Our target is a lipoyl-binding domain-containing protein from Croceicoccus, perhaps only one domain of it. Domains of this family are small and rich in β-strands, and they typically carry a lipoyl cofactor on a lysine.

The target's sequence reads: MTAVVVPADLWDDGSTAVLGTWLFSDGEQVTEGAIIAEVMRDKASYEIAAPASGTLRTHVAEDDEIALGAAIGTIE

What does the site offer a binder? Strand residues V18, G20, T21, W22, E28, E38, M40, S45, E47 and D63 form most of it, and loop residues L23, F24, I35 and E62 complete it. So there are greasy patches, around L23, F24 and M40, set among many acids.

The binder is an antibody Fv, a heavy and a light chain, each numbered straight through from its first residue. Every structure and outcome here is computed, by comparing modelled interfaces, and none is measured, so whether any of these designs really binds is unknown.

The starting design, heavy chain then light, reads: VH: EVQLVESGGGLVQPGGSLRLSCAASGFTFSGYYIHWVRQAPGKGLEWVAKIDTDDGDTYYADSVKGRFTISADTSKNTAYLQMNSLRAEDTAVYYCSRTKLYLLHSKLSYWGQGTLVTVSS VL: DIQMTQSPSSLSASVGDRVTITCRASQDIKYRVAWYQQKPGKAPKLLIYSARNLKSGVPSRFSGSRSGTDFTLTISSLQPEDFATYYCQQANPNLPFTFGQGTKVEIK

Structure prediction before any mutation:
Amino acid sequence: MTAVVVPADLWDDGSTAVLGTWLFSDGEQVTEGAIIAEVMRDKASYEIAAPASGTLRTHVAEDDEIALGAAIGTIE
Amino acid sequence: EVQLVESGGGLVQPGGSLRLSCAASGFTFSGYYIHWVRQAPGKGLEWVAKIDTDDGDTYYADSVKGRFTISADTSKNTAYLQMNSLRAEDTAVYYCSRTKLYLLHSKLSYWGQGTLVTVSS
Amino acid sequence: DIQMTQSPSSLSASVGDRVTITCRASQDIKYRVAWYQQKPGKAPKLLIYSARNLKSGVPSRFSGSRSGTDFTLTISSLQPEDFATYYCQQANPNLPFTFGQGTKVEIK
Repeated sequence: MTAVVVPADLWDDGSTAVLGTWLFSDGEQVTEGAIIAEVMRDKASYEIAAPASGTLRTHVAEDDEIALGAAIGTIE
Repeated sequence: EVQLVESGGGLVQPGGSLRLSCAASGFTFSGYYIHWVRQAPGKGLEWVAKIDTDDGDTYYADSVKGRFTISADTSKNTAYLQMNSLRAEDTAVYYCSRTKLYLLHSKLSYWGQGTLVTVSS
Repeated sequence: DIQMTQSPSSLSASVGDRVTITCRASQDIKYRVAWYQQKPGKAPKLLIYSARNLKSGVPSRFSGSRSGTDFTLTISSLQPEDFATYYCQQANPNLPFTFGQGTKVEIK
């Protein structure tokens, strides 16, 4: 079981972001390296890649506020 | 409830002008693009223009550049499409819709009922 | 501008059939495609966004897929209420939106 985290270094001012969308649904199979989510801060979007292959479990909904380093889901 | 209501359509002669309105309710206008999409009778969908409600930047399809102007008044929660130098091919139902700013993808999940513009002599 | 080449332009099918509609983007647009259903006299209705994501409330018989620049909308078991015209759309907000030409689905 591997956590899907927002990398702590995506931006440098420590501000929070929003989960813009999930590109895969809760319960779907994902392949390591596939882009599975977008997070949005200010005027920029960032793609989040699957850290491993397996079943995605989403822990946050679209539009939820999230912080750098936060776990937004797991791969089982 | 998110709503978008288009108005201002009508009959106009070629070369004429018309201003459409898109009145929004149920959401804060800031943080969104507002779009106009049109559909000629019996034809497909054509995107026309959008406005970034945060910074006011505007974008147009090539078919309308120089003739149409999109604007927004956030205090009235309303967007506008000023259409000048109208041509017969501008005859269409005009819809407004919205997308969230700054995502790498967009979805037009809310549409008004549309307003008909007819350009005919 | 990104051209979205949609096919077929029309099709006829029976209730219960599997229906497939395809759309090819003229350039790589990754996952940035939406699909819409439109019934006569009505505004378009979003079905699929981000190539594969089903909008809330849309029946699970609808699905989307991507292979490179080829995108597919599938109706696994056609129902009478699925009589409509379907459009794909280039949905990258940094480019002008463009729509496919539409596919009219007729129920036999």

In its model, heavy CDR-H3 supplies K100, paired with D63, and Y102, L103 and L104, which lie over the middle of the site around M40. The light chain brings Y31 to E38 and E47, R32 to E47, Y49 to E62 and R52 to E28. This is the first running best.

How would you characterise the effect of heavy H105S/light N53P on binding to the target? Binding is predicted to improve, and both changes are carried forward. In CDR-H3, H105 packs on T21 and hydrogen-bonds E38, whereas S105 hardly meets E38. In CDR-L2, the N53 side chain bonds to the backbone of W22, while P53 rests against L23, and light Y49 now also touches T21. Perhaps nonpolar proline suits the leucine better, but the pair can't be separated.

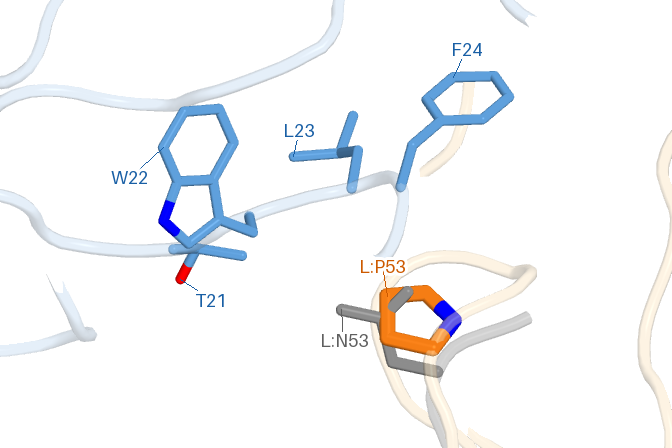
Light N53P beside target residues T21, W22, L23 and F24, with the old side chain gray, the new one orange and the target blue. Here and below, any dashes link polar atoms that lie close in one sampled model; only those that persist from model to model count as bonds in the text.

Is there any binding penalty from heavy L104F/light Y31I? Yes, a large one is predicted, and the running best stands. L104, in CDR-H3, packs on E38, S45 and E47, and its backbone bonds to E38. Y31, in CDR-L1, lies against L23 and hydrogen-bonds E38 and E47. The candidate's own pose is too uncertain to read. Isoleucine can't make a side-chain hydrogen bond, which may be part of the cost, though F104 could share the blame.

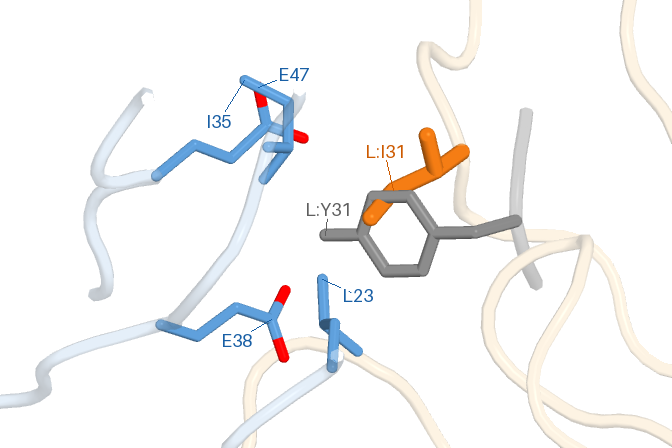
Light Y31I beside target residues L23, I35, E38 and E47.

Heavy K107R: keep, cut or indifferent? Keep; the prediction is better binding, and this single change joins the running best. K107, in CDR-H3, forms a salt bridge with E62, while R107 is modelled hydrogen-bonding T21. Elsewhere, light R52 gains a bond to the backbone of L23, and heavy L104 loses its backbone bond to E38. Arginine's larger polar head, with more ways to hydrogen-bond, may be what helps.

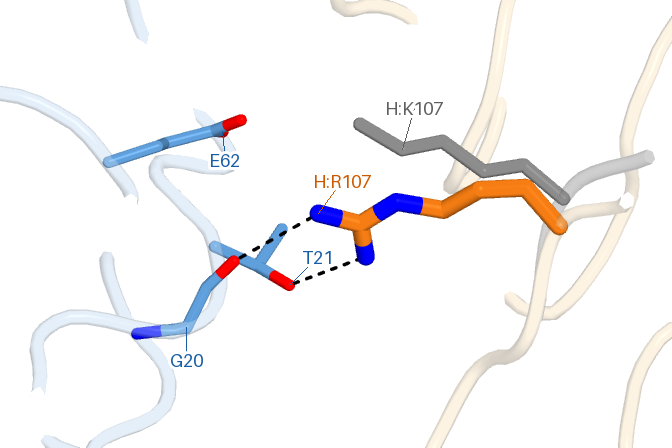
Heavy K107R beside target residues G20, T21 and E62.

What does heavy L103F/heavy S105I do to binding? It suffers badly, by prediction, and neither change is kept. L103 packs on G20 and M40 from CDR-H3, and S105, two positions along, only grazes E38. With both replaced, the model settles on no pose we can trust. Two bulkier side chains in one loop may simply not fit, but which does the harm is unknown.

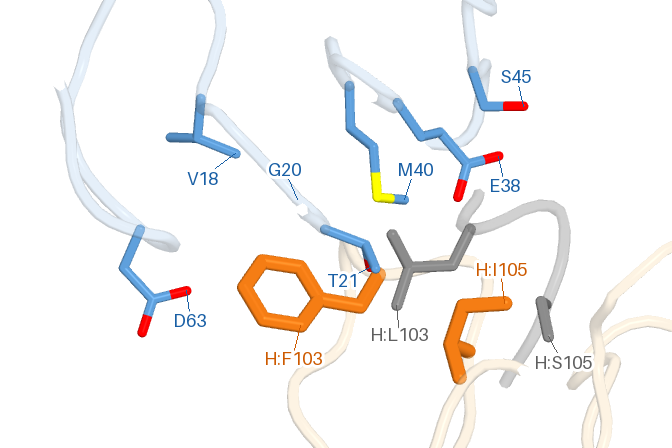
Heavy L103F and heavy S105I near target residues V18, G20, T21, E38, M40, S45 and D63.

Now light R32Y/light A51T: any penalty? None is predicted; it's a bonus, and both changes carry forward. That may surprise you, because R32, in CDR-L1, gives up a salt bridge with E47, and Y32 scarcely reaches that acid. Position 51, in CDR-L2, has no steady contact with the target before or after. The contacts listed don't explain the gain, nor which change earns it.

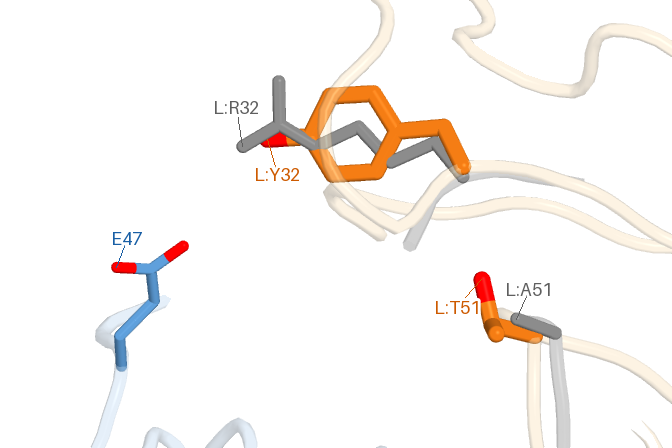
Light R32Y and light A51T, with target residue E47.

Give me a call on light S50L/light R52M. Cut; binding is expected to be far worse, so the running best is unchanged. Both residues sit in CDR-L2. S50 lightly touches T21 and L23, while R52 packs on F24 and forms a salt bridge with E28. The candidate's pose is unreliable, so we can't see what replaces them. Methionine has no charge to offer E28, a likely loss, though S50L may contribute too.

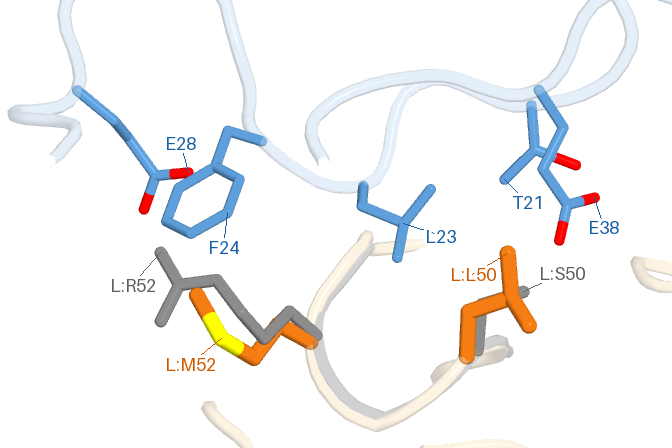
Light R52M and light S50L, laid onto the earlier design's pose, near target residues T21, L23, F24, E28 and E38.

How does light Y49R, a single framework change, affect binding? The model has it suffering heavily, and Y49 stays. Yet look at the contacts: Y49 packs on T21 and E62 and hydrogen-bonds E62, while R49 bonds to T21 and the backbone of W22 and forms a salt bridge with E62. On paper that looks richer. But heavy R107 loses its bond to the backbone of G20, and two positive side chains now share E62, which may be one too many.

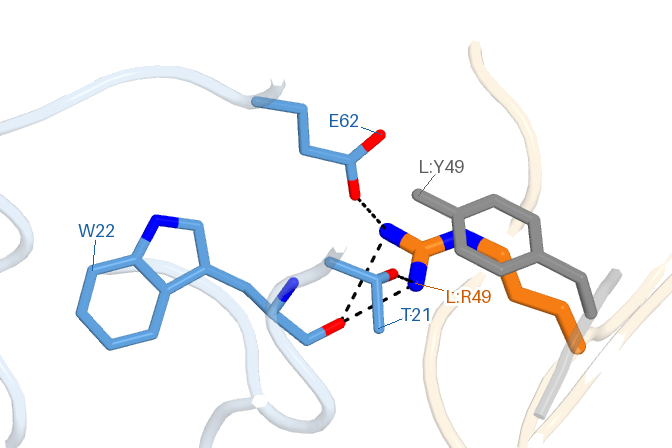
Light Y49R beside target residues T21, W22 and E62.

Does light R52T/light P53N carry a penalty? Yes, and a large one by prediction; the running best keeps R52 and P53. These CDR-L2 neighbours hold F24 and E28 in one case and L23 in the other. The altered pair has no dependable pose. Threonine is short and uncharged, so E28 probably loses its partner, but N53 changes at the same time.

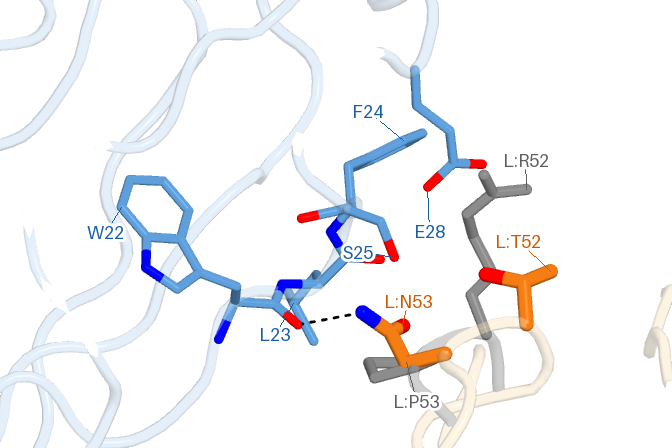
Light P53N and light R52T near target residues W22, L23, F24, S25 and E28.

Heavy R107E/light P53W: keep, cut or indifferent? Cut; predicted binding is far worse, and neither change is adopted. In the running best, R107 bonds to T21 and the backbone of G20 and forms a salt bridge with E62, while P53 packs on L23. No trustworthy pose emerges for the candidate. Glutamate would set negative against negative at E62, a plausible cause, though bulky W53 isn't cleared.

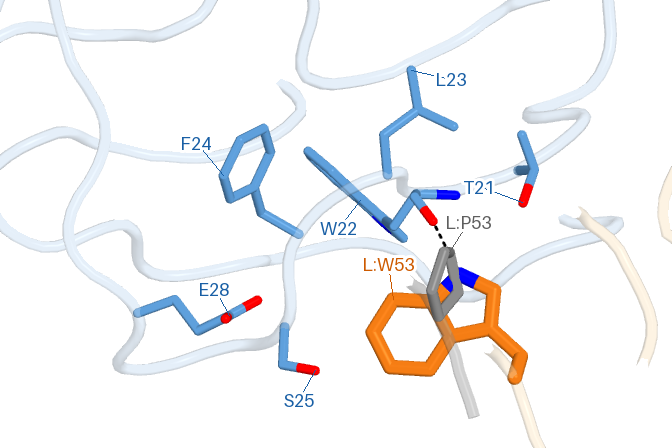
Light P53W near target residues T21, W22, L23, F24, S25 and E28.

And light R52T by itself? Binding is predicted to worsen plainly, though not drastically, so R52 remains. T52 does find a hydrogen bond to the backbone of L23, but the contact with F24 and the salt bridge with E28 disappear. Since nothing else changes, the cost belongs to this position, and the lost charge pairing is its likeliest source.

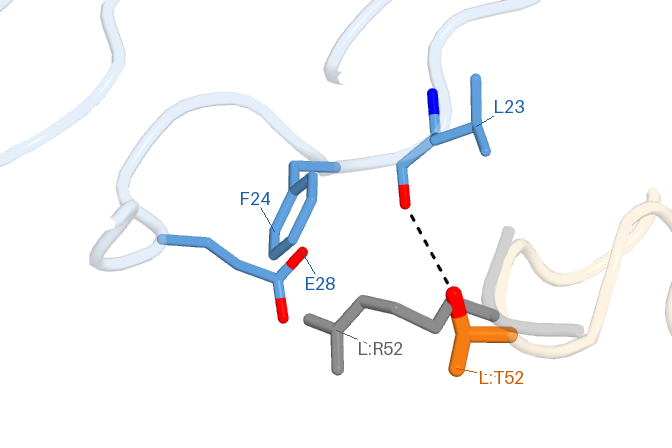
Light R52T beside target residues L23, F24 and E28.

Any penalty from heavy R107S/light R52W? Yes, a large predicted one, and the running best holds. S107 has no steady contact with the target, and W52 packs on L23 and F24 but leaves E28 unpaired. Heavy S105 picks up contacts with T21 and E38, while Y102 and L104 lose some of theirs. Two positive charges leave an acidic site together, which may outweigh the tryptophan's new packing.

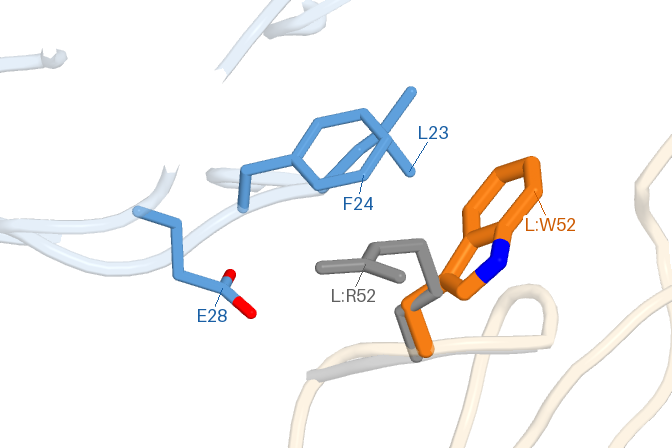
Light R52W beside target residues L23, F24 and E28.

What's your call on heavy L103E/light P53K? Cut; the model expects far worse binding, and both changes are dropped. K53 packs on T21 and gains a salt bridge with E62, but E103 does little more than brush S45, where L103 had packed on G20 and M40. K100 loses D63, and R107 swaps its bonds to G20 and T21 for a salt bridge with E38. An acid probably sits poorly where leucine met a greasy surface, though the pair isn't separated.

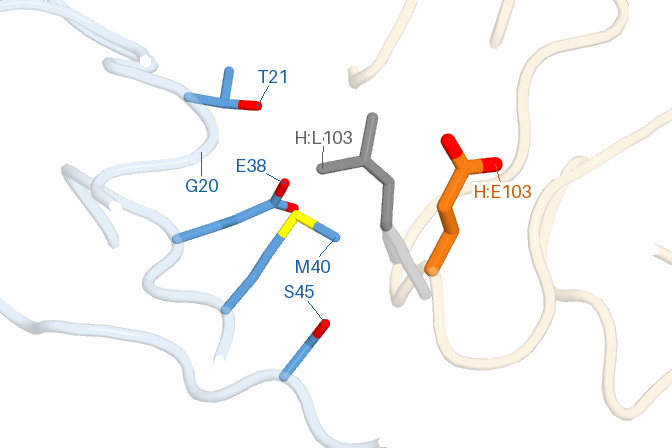
Heavy L103E beside target residues G20, T21, E38, M40 and S45.

Characterise heavy K100H for me. Binding suffers plainly, by prediction, and K100 stays. The lysine, in CDR-H3, forms a salt bridge with D63; the histidine only just meets it. Histidine is shorter and often uncharged near neutral pH, so a weaker pairing is the natural inference, and here a single change isolates it.

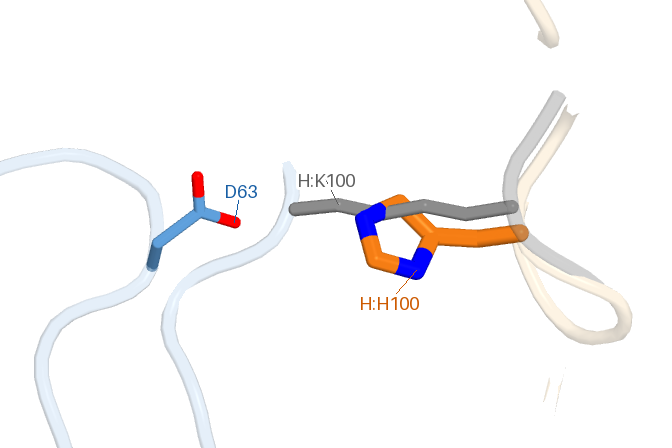
Heavy K100H beside target residue D63.

Does heavy S30G/light N92G bring a penalty? None is predicted; binding improves, and both glycines enter the running best. Neither position, one in CDR-H1 and one in CDR-L3, has a steady contact with the target before or after. What shifts is heavy Y102, which leaves K43 and S45, packs on V18 and M40, and hydrogen-bonds D63; L103 lets go of M40. How the glycines would cause this, the contacts don't say.

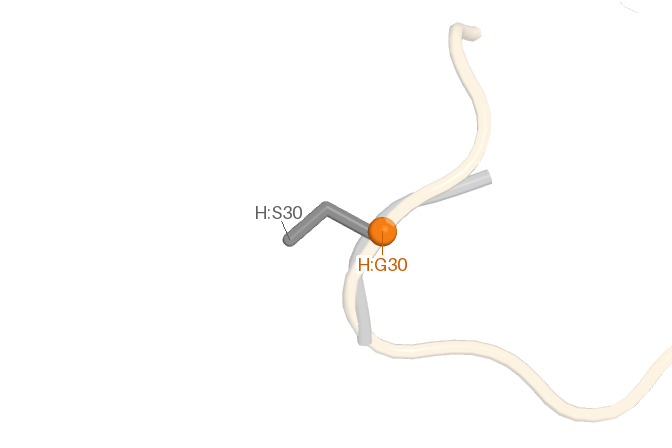
Heavy S30G, with the old binder laid onto the new pose and no target residue close enough to draw.

Heavy L103F/light Y49F: keep, cut or indifferent? Cut; binding is predicted to be far worse, and the running best is untouched. F103 packs on both G20 and M40, more than L103 now does. F49 still touches T21 but loses E62, and Y102 gives up V18, M40 and D63 to return to K43 and S45. Phenylalanine lacks tyrosine's hydroxyl, which may explain the loss at E62, but the two changes can't be judged apart.

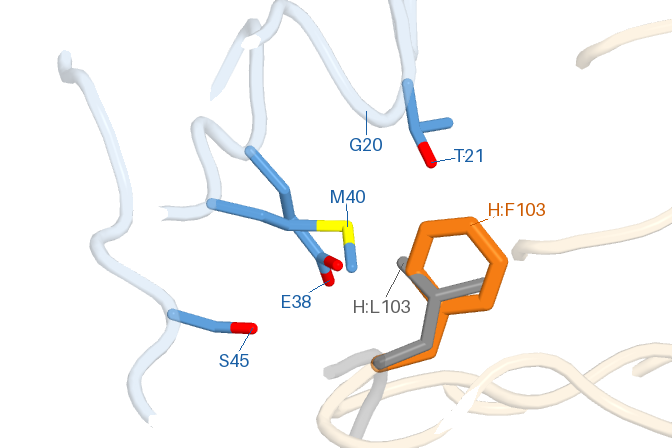
Heavy L103F, with the old binder laid onto the new pose, near target residues G20, T21, E38, M40 and S45.

What effect does heavy D57E have? Binding is predicted to be essentially unaltered, so the running best keeps D57. This CDR-H2 residue has no steady contact with the target in either form, and the charge is the same, so a flat result is unsurprising.

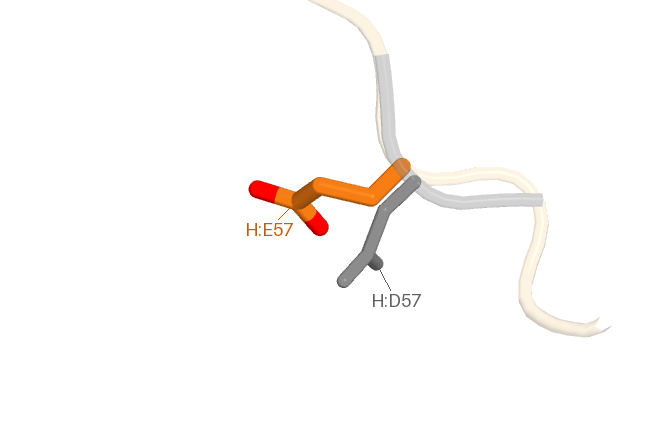
Heavy D57E, with no target residue close enough to draw.

Is there a penalty from heavy Y102E/heavy L103D? Yes, the model predicts a large one, and neither change is kept. E102 still packs on M40 but loses V18 and the hydrogen bond to D63. D103 barely meets T21 and M40, where L103 had packed on G20. Heavy D55 gains a salt bridge with K43, to no overall benefit. Adding two acids to a site already full of them probably invites repulsion.

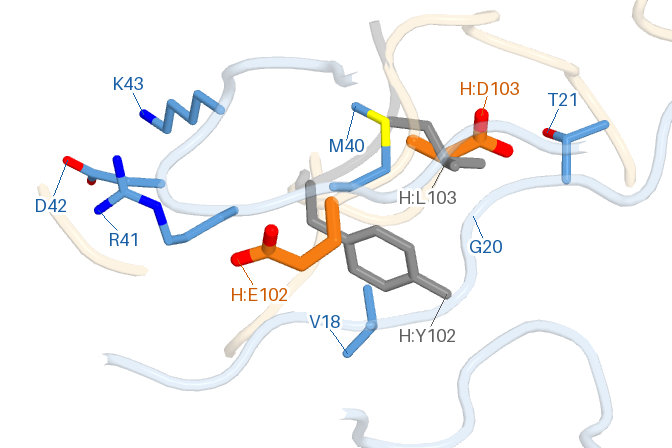
Heavy Y102E and heavy L103D near target residues V18, G20, T21, M40, R41, D42 and K43.

So which design comes out on top? It is the one carrying heavy S30G/H105S/K107R and light R32Y/A51T/N53P/N92G, predicted to bind far better than the start, with only moderate confidence in its modelled interface.

The overall best, heavy chain then light, reads: VH: EVQLVESGGGLVQPGGSLRLSCAASGFTFGGYYIHWVRQAPGKGLEWVAKIDTDDGDTYYADSVKGRFTISADTSKNTAYLQMNSLRAEDTAVYYCSRTKLYLLSSRLSYWGQGTLVTVSS VL: DIQMTQSPSSLSASVGDRVTITCRASQDIKYYVAWYQQKPGKAPKLLIYSTRPLKSGVPSRFSGSRSGTDFTLTISSLQPEDFATYYCQQAGPNLPFTFGQGTKVEIK

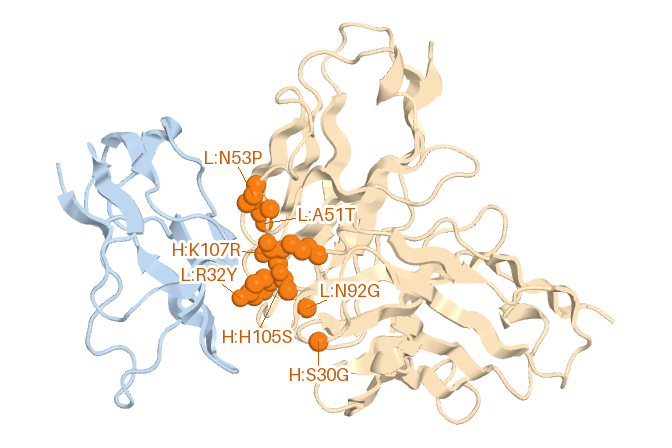
The whole final complex, with the target pale blue, the binder pale orange and the side chains that differ from the start as orange spheres.

What, then, does this target want from a binder? Above all, the predictions favor positive side chains set against its acids. The clearest cases come from single changes: heavy K100 facing D63 is preferred to histidine, light R52 facing E28 to threonine, and heavy R107, near T21 and E62, to lysine. Losing charge at 107, or reversing it, appears only in poor pairs, so that warning is softer. Nor is more charge always better, since light Y49 is strongly preferred to arginine beside E62.

Between those charges, the predictions favor a leucine at heavy 103. Phenylalanine, glutamate and aspartate all fare badly there, though always alongside another change. Tyrosines at heavy 102 and light 31 combine packing with hydrogen bonds, and their replacements fail only in pairs, as does phenylalanine for heavy L104. At light 53, proline against L23 looks preferable to asparagine, tryptophan or lysine, with the same caution.

Small residues at heavy 30 and 105 and light 92 belong to the favored design, but each arrived with a partner, so their separate worth is unknown. The same holds for light Y32 and T51. What do the predictions advise against? Chiefly, adding acids to CDR-H3 where it meets the target, giving up the positive charges at heavy 100 and light 52, and judging a change by its new contacts alone.